Our starting design is an antibody Fv, modelled against a DUF4288 domain-containing protein from Kangiellaceae.

The target sequence: MKVFVIETHLLGGEQDHGVFECQENAQKYIEQNDSLHGSPEVLQLTVIGHIEQIGVVYAASSYDAEQDLLFFESVYGNRDDAQQAAGANGLVLRRKIIKKSDF

The starting Fv: VH: QVQLQESGPGLVKPSETLSLTCTVSGYSITSRYNRGWIRQPPGKGLEWIGSIDHSGKTYYNPSLKTRVTISVDTSKNQFSLKLSSVTAADTAVYYCARGNLFNEYPFGPPLPLFYIWGQGTMVTVSS VL: QSALTQPPSASGSPGQSVTISCTGTSSDIGRYDFVSWYQQHPGKAPKLMIYEVDGRMSGVPDRFSGSKSGNTASLTVSGLQAEDEADYYCSSGAGGSGLVFGGGTKLTVL

Predicted structure:
């Protein structure tokens, strides 16, 4: 299953840019939200692992203690796979996929 | 390891401005995280006061918005709270905290999540 | 008055399970999947235990679990231990402004 996320090319603690069903709505979100810093782009990802709940994915970020930074890893179909990717002190966010009709 | 420590006067007179500072330590760059203030009146629950994000944008509890200012001093690795026109109702333990700010795309304002907290400082408002 | 309603107290014996409720409205708990649970021991800062309804923070035992149904969120503590005696606060997103908290529940381990 493929989803679309917004990549800002920024590093740090702010990582929630939403997960979209279609590229067009992710692009419209970029155009409507001047608060997105950096050079925002739509990134297509394949959802990794078994999908636990239809319409829900888990975004994982790992933590680098030396830099005090979170790094986005990917989107996963279940919390266990996302938590394994995030590791200790990483962050796992449950995200409803934003449907075409929701925009 | 990142640590937060609140500092400021423990006693403030009515009608004056409460001013607190949160000092961040532990080799971190705080500019990329959300920073906030939460308070707890004695024997009562928690109240979110406000937050400041990495870009300097502030978010305030509507019930306090007209009296609150949150700011950052990156040269001192500090962020601060000012609460004007205080009354006895502002007597509380004040906590600073750090975490992430989560947007509810596309429909809502950002929602703060705080997972590193200071130890808290008691501020009493009394004549 | 708190925006979210919790029972003022809860109790259980060691090894038992206890569930603490957190009731809001369609404008907070019912609107957002952003329920958090904080544990607070006397004289200490709150500790984030559960976030986004059911996500466990690193280092939190799996005997702590969260859920929600409609406008009510729940924290379940199974296998109660003496150190679980604390105050527990729920929080949720609120329309327009970030966070609201529950009034707190004092959990006593008998």
């Amino acid at each position: 299953m493929k989803v679309f996320v917004i990549e800002t090319h920024l590093l740090g603690g702010e990582q929630d840019h939403g997960v979209f069903e279609c590229q067009e709505n992710a692009q419209k979100y970029i155009e409507q939200n001047d608060s997105l810093h950096g050079s925002p782009e739509v990134l297509q990802l394949t959802v990794i692992g078994h999908i636990e709940q239809i319409g829900v994915v888990y975004a994982a970020s790992s933590y680098d203690a030396e830099q005090d930074l979170l790094f986005f890893e990917s989107v996963y179909g279940n919390r266990d796979d996302a938590q394994q990717a995030a590791g200790a002190n990483g962050l796992v966010l449950r995200r409803k996929i934003i449907k075409k009709s929701d925009f | 390891q990142v640590q937060l420590q609140e500092s400021g006067p423990g006693l403030v007179k009515p009608s004056e401005t409460l001013s607190l500072t949160c000092t961040v330590s532990g080799y971190s760059i705080t500019s990329r995280y959300n920073r906030g203030w939460i308070r707890q009146p004695p024997g009562k629950g928690l109240e979110w006061i406000g937050s400041i994000d990495h870009s300097g944008k502030t978010y305030y509890n509507p019930s306090l918005k007209t009296r609150v200012t949150i700011s950052v001093d990156t040269s001192k690795n500090q962020f601060s709270l000012k609460l004007s026109s205080v009354t006895a109702a502002d007597t509380a333990v004040y906590y600073c905290a750090r975490g992430n700010l989560f947007n509810e795309y596309p429909f809502g304002p950002p929602l703060p999540l705080f997972y590193i907290w200071g130890q808290g400082t008691m501020v009493t408002v009394s004549s | 008055q708190s925006a979210l309603t919790q029972p003022p107290s809860a109790s259980g014996s060691p090894g038992q399970s206890v569930t603490i409720s957190c009731t809001g409205t369609s404008s907070d708990i019912g609107r957002y999947d952003f329920v958090s649970w904080y544990q607070q021991h006397p004289g200490k800062a709150p500790k984030l235990m559960i976030y986004e309804v059911d996500g466990r923070m690193s280092g939190v035992p799996d005997r702590f679990s969260g859920s929600k149904s409609g406008n009510t969120a729940s924290l379940t503590v199974s296998g109660l231990q003496a150190e679980d005696e604390a105050d527990y606060y729920c929080s949720s997103g609120a329309g327009g402004s970030g966070l609201v908290f529950g009034g707190g529940t004092k959990l006593t381990v008998l």

Numbering runs sequentially along each chain; H: and L: mark the heavy and light chains, and unprefixed residues belong to the target. Every structure and effect here comes from computation, with no experiment to confirm it.

The heavy chain sits across several target loops. H:R32 lies against L11 and G12, while H:V2, H:Y33 and H:R98 gather around D68. Further along CDR-H3, H:F102 rests on L91 and L93, and H:P106 on I98 and F103. The light chain meets a basic patch, pairing L:D33 with R94 and K96, L:E52 with R95, and L:D54 with R79.

Each round makes a replacement in the best design so far, which we call the incumbent.

## Round 1: H:Y105L

We begin in CDR-H3, where H:Y105 hydrogen-bonds to the backbone of D16 and H17 and lies against H17, G18 and Y29. In the presence of H:Y105L, predicted binding appears essentially unaffected, so the starting design stays. Leucine finds no lasting contact, but H:F107 moves onto Y29, perhaps making up for the loss.

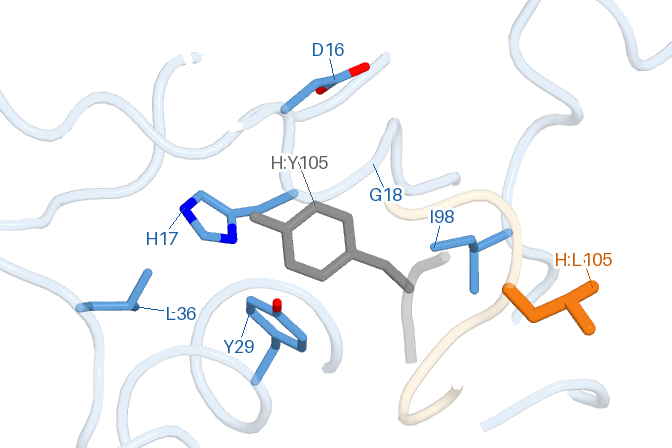
H:Y105L near D16, H17, G18 and Y29, with the old side chain in gray, the new one in orange and target residues in blue. In every panel, a dashed line is a polar contact in that particular model; the discussion ignores those that don't recur across predictions.

## Round 2: L:S58R

L:S58, in CDR-L2, only grazes N89. Modelled engagement of the target by the L:S58R variant wanes, and we set it aside. No reliable pose emerges, so we can only suspect that a long, positive side chain fits this edge poorly.

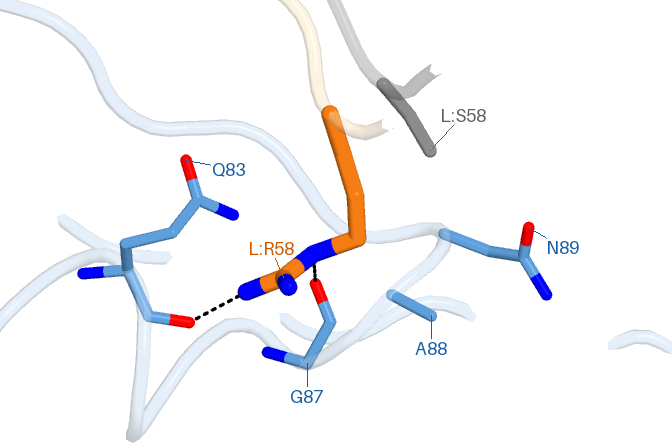
L:S58R with target residues Q83, G87, A88 and N89.

## Round 3: H:N103D

Back in CDR-H3, H:N103 brushes D16 and Y29. The thing to know about H:N103D is that it weakens the predicted interaction, and it is dropped. The complex is too uncertain to read, though a new negative charge beside D16 could be repelled.

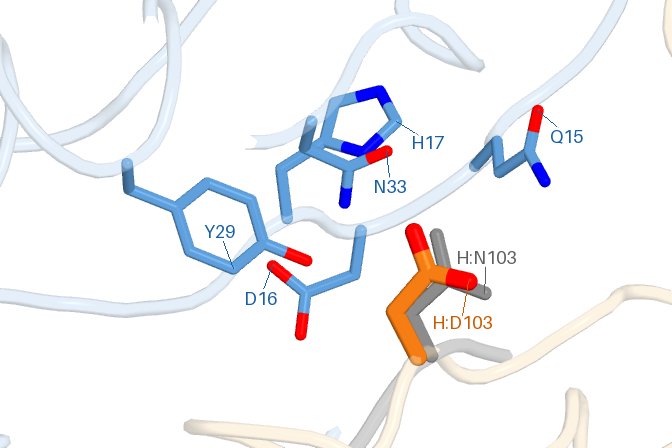
H:N103D among Q15, D16, H17, Y29 and N33.

## Round 4: H:R98L

At the base of CDR-H3, H:R98 forms a salt bridge with D68. With H:R98L present, computed binding appears diminished, and the arginine stays. The variant has no dependable placement. Leucine cannot pair with a carboxylate, which is the likely cost.

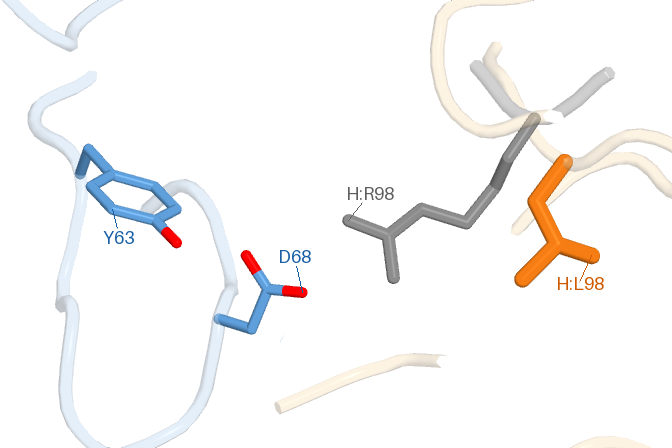
H:R98L beside target residues Y63 and D68.

## Round 5: H:F102I

H:F102, in CDR-H3, rests on the strand residues L91 and L93. Predicted engagement by the H:F102I variant intensifies greatly, giving us a new incumbent. Isoleucine holds L93 and lets go of L91. The H:N103 backbone now hydrogen-bonds to R95, and L:S58 to the backbone of N89, while H:Y33 leaves G13. A smaller, branched hydrophobe may let the loop settle better against the strand.

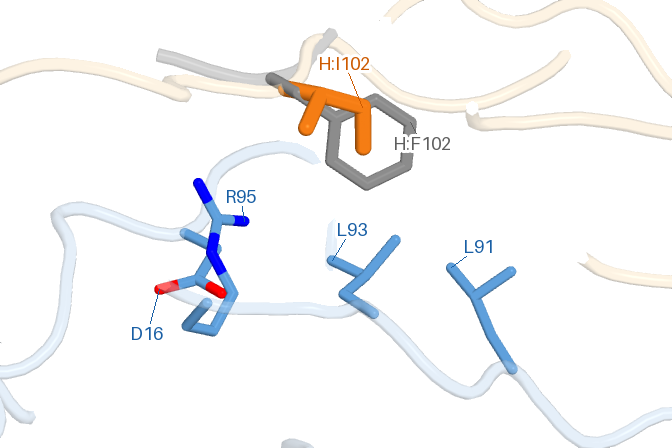
H:F102I with D16, L91, L93 and R95.

## Round 6: H:G99P

H:G99, early in CDR-H3, has no regular partner on the target. What to know about H:G99P is that it severely weakens the modelled interaction, so we discard it. No convincing pose remains. Proline restricts the backbone and removes its amide hydrogen, which may prevent the shape this loop needs.

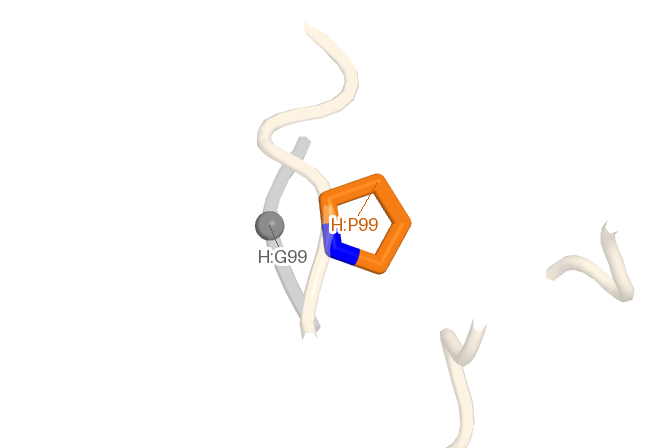
H:G99P, with the variant laid onto the earlier design's pose and no target residue close enough to draw.

## Round 7: H:R98Y

We return to H:R98 and its salt bridge with D68. In the presence of H:R98Y, predicted binding appears sharply diminished, and the incumbent stands. Tyrosine makes no stable contact and the pose shifts: H:Y105 gains packing on D16, G18 and I98, but H:V2 loses D68, H:Y27 loses Q67 and H:R32 loses L11. Taken with the leucine result, this suggests the charge pair anchors this side of the interface.

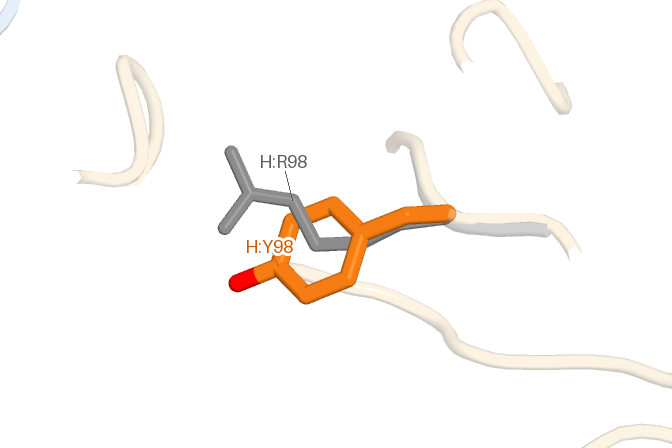
H:R98Y, with the old binder laid onto the new pose and no target residue within drawing distance.

## Round 8: L:G55R

L:G55, in CDR-L2, makes glancing contact with R79. Computed engagement by the L:G55R variant falls steeply, so glycine remains. Without a trustworthy pose the cause is open, but arginine would bring both bulk and positive charge to an already basic patch.

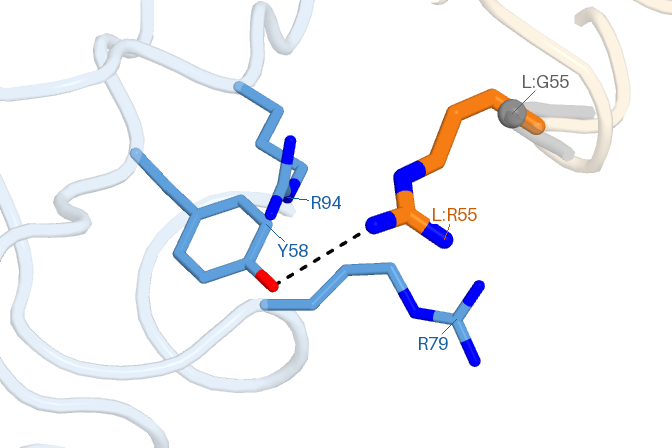
L:G55R near Y58, R79 and R94.

## Round 9: H:H54Y

Over in CDR-H2, H:H54 just reaches H37. H:H54Y leaves the predicted interaction much as it is, and we do not carry it forward. Tyrosine packs against L10 and H37, H:N103 meets H17, and L:S58 switches its hydrogen bond from the N89 backbone to that of A88. There seems to be room for a larger ring, but little reward.

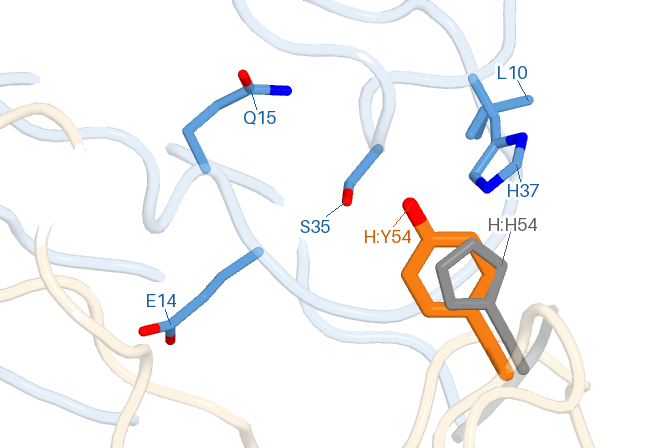
H:H54Y with L10, E14, Q15, S35 and H37.

## Round 10: H:N34K

H:N34, in CDR-H1, has no consistent contact with the target. With H:N34K, modelled binding appears greatly diminished, and the replacement is rejected. Lysine only skims E14. H:Y105 picks up I98 and L:S58 picks up A88, but H:S55 leaves H37, H:N103 loses R95 and L:Y51 comes off L91. These scattered losses suggest that a long, charged side chain here disturbs how the loops are supported.

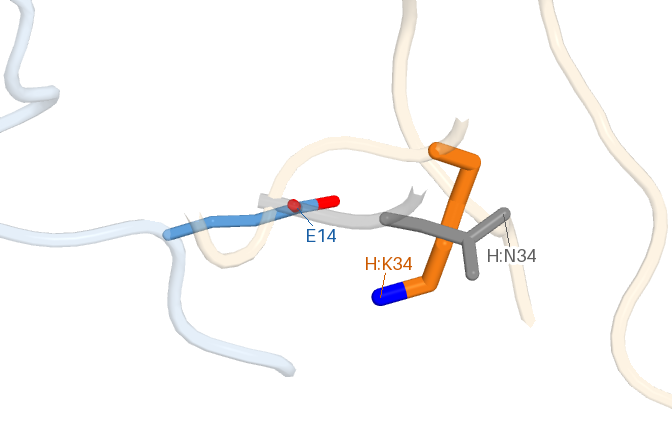
H:N34K and target residue E14.

## Round 11: H:N100Q

In the incumbent's CDR-H3, H:N100 lightly touches G13, L70 and L91. Predicted engagement by the H:N100Q variant persists about unchanged, and we keep asparagine. The longer amide packs on L70, while L:S58 loses its bond to the N89 backbone, so the changes may roughly cancel.

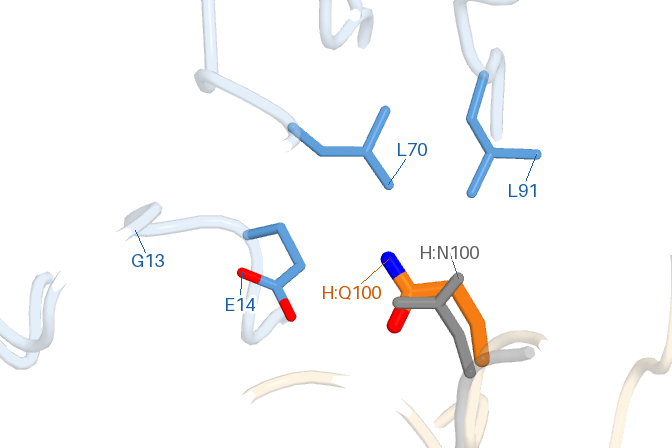
H:N100Q among G13, E14, L70 and L91.

## Round 12: H:Y33H

H:Y33, in CDR-H1, packs against D68 and L70 and hydrogen-bonds to the backbone of both. The point about H:Y33H is that it weakens the computed interaction drastically, so tyrosine stays. Histidine retains only the bond to the D68 backbone. H:E104 gains a salt bridge with R95, but H:Y27 leaves Q67, H:R32 leaves G12 and L:S58 loses N89. The smaller ring probably lacks the reach and surface to span this site.

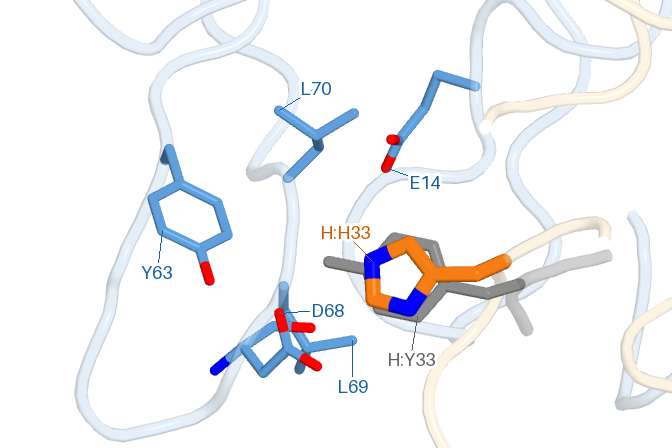
H:Y33H with E14, Y63, D68, L69 and L70.

## Round 13: H:S55G

H:S55, in CDR-H2, sits against H37. In the presence of H:S55G, predicted binding appears little affected, and the incumbent continues. Glycine hardly reaches H37, H:E104 pairs with R95, and L:S58 trades the N89 backbone for that of A88. The serine's packing seems dispensable.

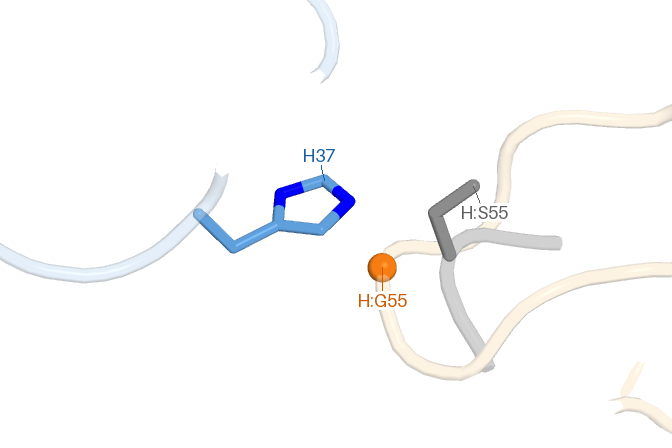
H:S55G beside target residue H37.

## Round 14: H:H54F

Again we take H:H54, with its light touch on H37. Modelled engagement by the H:H54F variant holds roughly level, so histidine remains. Phenylalanine packs on H37, while H:R32 slips off L11. As with tyrosine, a larger aromatic at this rim appears to be tolerated without adding much.

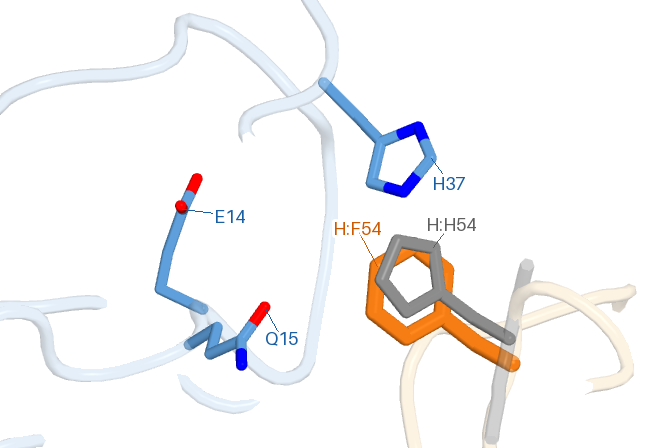
H:H54F near E14, Q15 and H37.

## Round 15: H:P110K

H:P110, in CDR-H3, makes no sustained contact with the target. The thing to know about H:P110K is that it strengthens the predicted interaction, and it joins H:F102I in the incumbent. Lysine has no steady partner in this model either, but CDR-H1 rearranges. H:S28 and the H:I29 backbone hydrogen-bond to D68, and H:I29 packs on L69, while H:Y27 and H:Y33 lose packing on D68 and H:R32 leaves L11. Removing proline may free the loop, although the contacts do not really explain the gain.

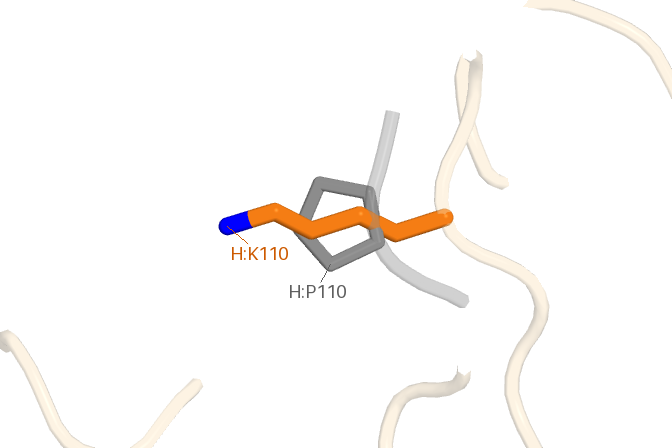
H:P110K, with no target residue near enough to draw.

## Round 16: H:Y115F

At the end of CDR-H3, H:Y115 grazes L70. With H:Y115F, computed binding appears diminished, and we leave it behind. Phenylalanine packs on L91, H:H54 bonds to E14 and L:E52 pairs with R95, but the H:I29 backbone loses D68. The hydroxyl may help position neighbouring residues; the contacts alone give no clear reason.

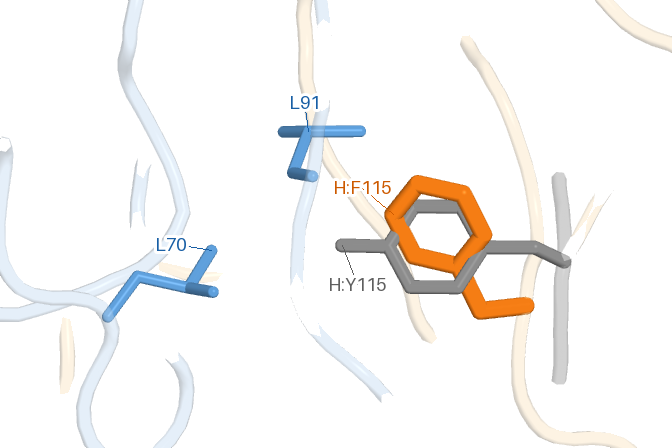
H:Y115F with target residues L70 and L91.

## Round 17: H:N34I

We revisit H:N34 in CDR-H1, still without a regular target contact. Predicted engagement by the H:N34I variant intensifies, and it becomes the incumbent. Isoleucine makes no lasting contact itself. Instead, H:Y27 bonds to the A65 backbone and packs on A65 and D68, while H:V2, H:S28 and H:I29 give up contacts with D68. A compact hydrophobe may support the loops from within, where charged lysine seems to unsettle them.

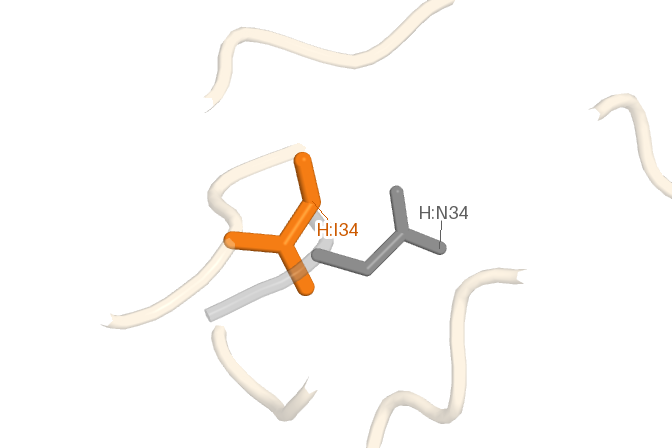
H:N34I, with no target residue close enough to show.

## Round 18: H:N103D

By now H:N103 in CDR-H3 is well connected: its backbone hydrogen-bonds to R95 and to the Q15 backbone, and it also bonds to D16. H:N103D weakens the modelled interaction, so asparagine stays. Aspartate keeps R95 and bonds to Y29, but loses Q15 and D16. H:V2 gains D68 and H:Y33 gains L70, while packing of H:Y27 on A65 and H:Y33 on G12 goes, as does the H:R32 bond to L10. In both backgrounds, the likely trouble is a carboxylate next to D16.

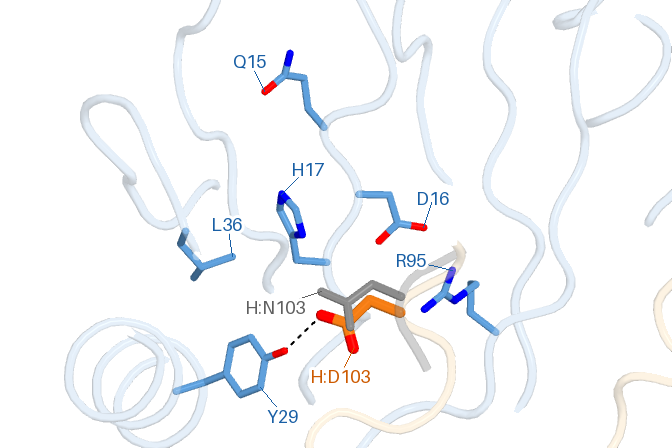
H:N103D with Q15, D16, H17, Y29, L36 and R95.

## What the target asks for

The best design overall is H:N34I/H:F102I/H:P110K, with a confidently modelled interface and predicted binding far better than at the start.

Its sequence: VH: QVQLQESGPGLVKPSETLSLTCTVSGYSITSRYIRGWIRQPPGKGLEWIGSIDHSGKTYYNPSLKTRVTISVDTSKNQFSLKLSSVTAADTAVYYCARGNLINEYPFGPKLPLFYIWGQGTMVTVSS VL: QSALTQPPSASGSPGQSVTISCTGTSSDIGRYDFVSWYQQHPGKAPKLMIYEVDGRMSGVPDRFSGSKSGNTASLTVSGLQAEDEADYYCSSGAGGSGLVFGGGTKLTVL

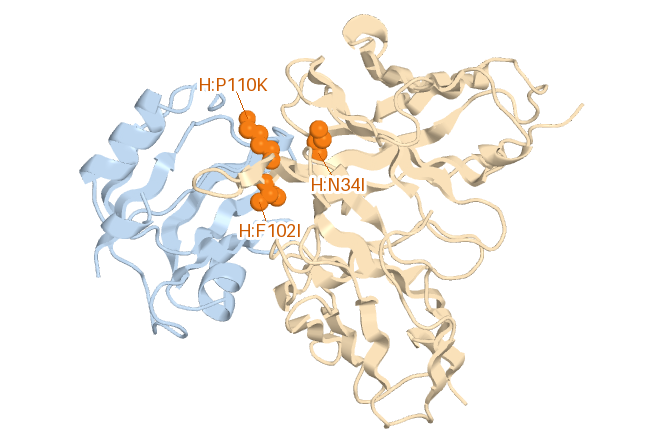
The whole final complex, with the target in pale blue, the binder in pale orange and the side chains that differ from the start as orange spheres.

The predictions favor a firm hold on D68, with arginine at H:98 for the salt bridge and tyrosine at H:33 for packing and a backbone hydrogen bond. They favor isoleucine over phenylalanine at H:102, against L93, and a neutral amide at H:103, beside D16. Around these, H:L101 pairs with the backbone of G13 and Q15, and H:Y105, H:P106 and H:F107 cover the surface around Y29, I98 and F103, although the tyrosine appears replaceable in the starting design.

The acidic L:D33, L:E52 and L:D54 complement R94, K96, R95 and R79 in the final model, but no round tests them. Positions that help shape the loops also seem to matter: the models prefer isoleucine at H:34, glycine at H:99, tyrosine at H:115 and lysine at H:110, which in the final complex forms a salt bridge with E14 and bonds to the S35 backbone. H:54, H:55 and H:100 tolerate the replacements tried.

Finally, the predictions argue against giving up the charge pair or the tyrosine at D68, placing an acid beside D16, putting proline at H:99 or lysine at H:34, and introducing arginine at L:55 or L:58.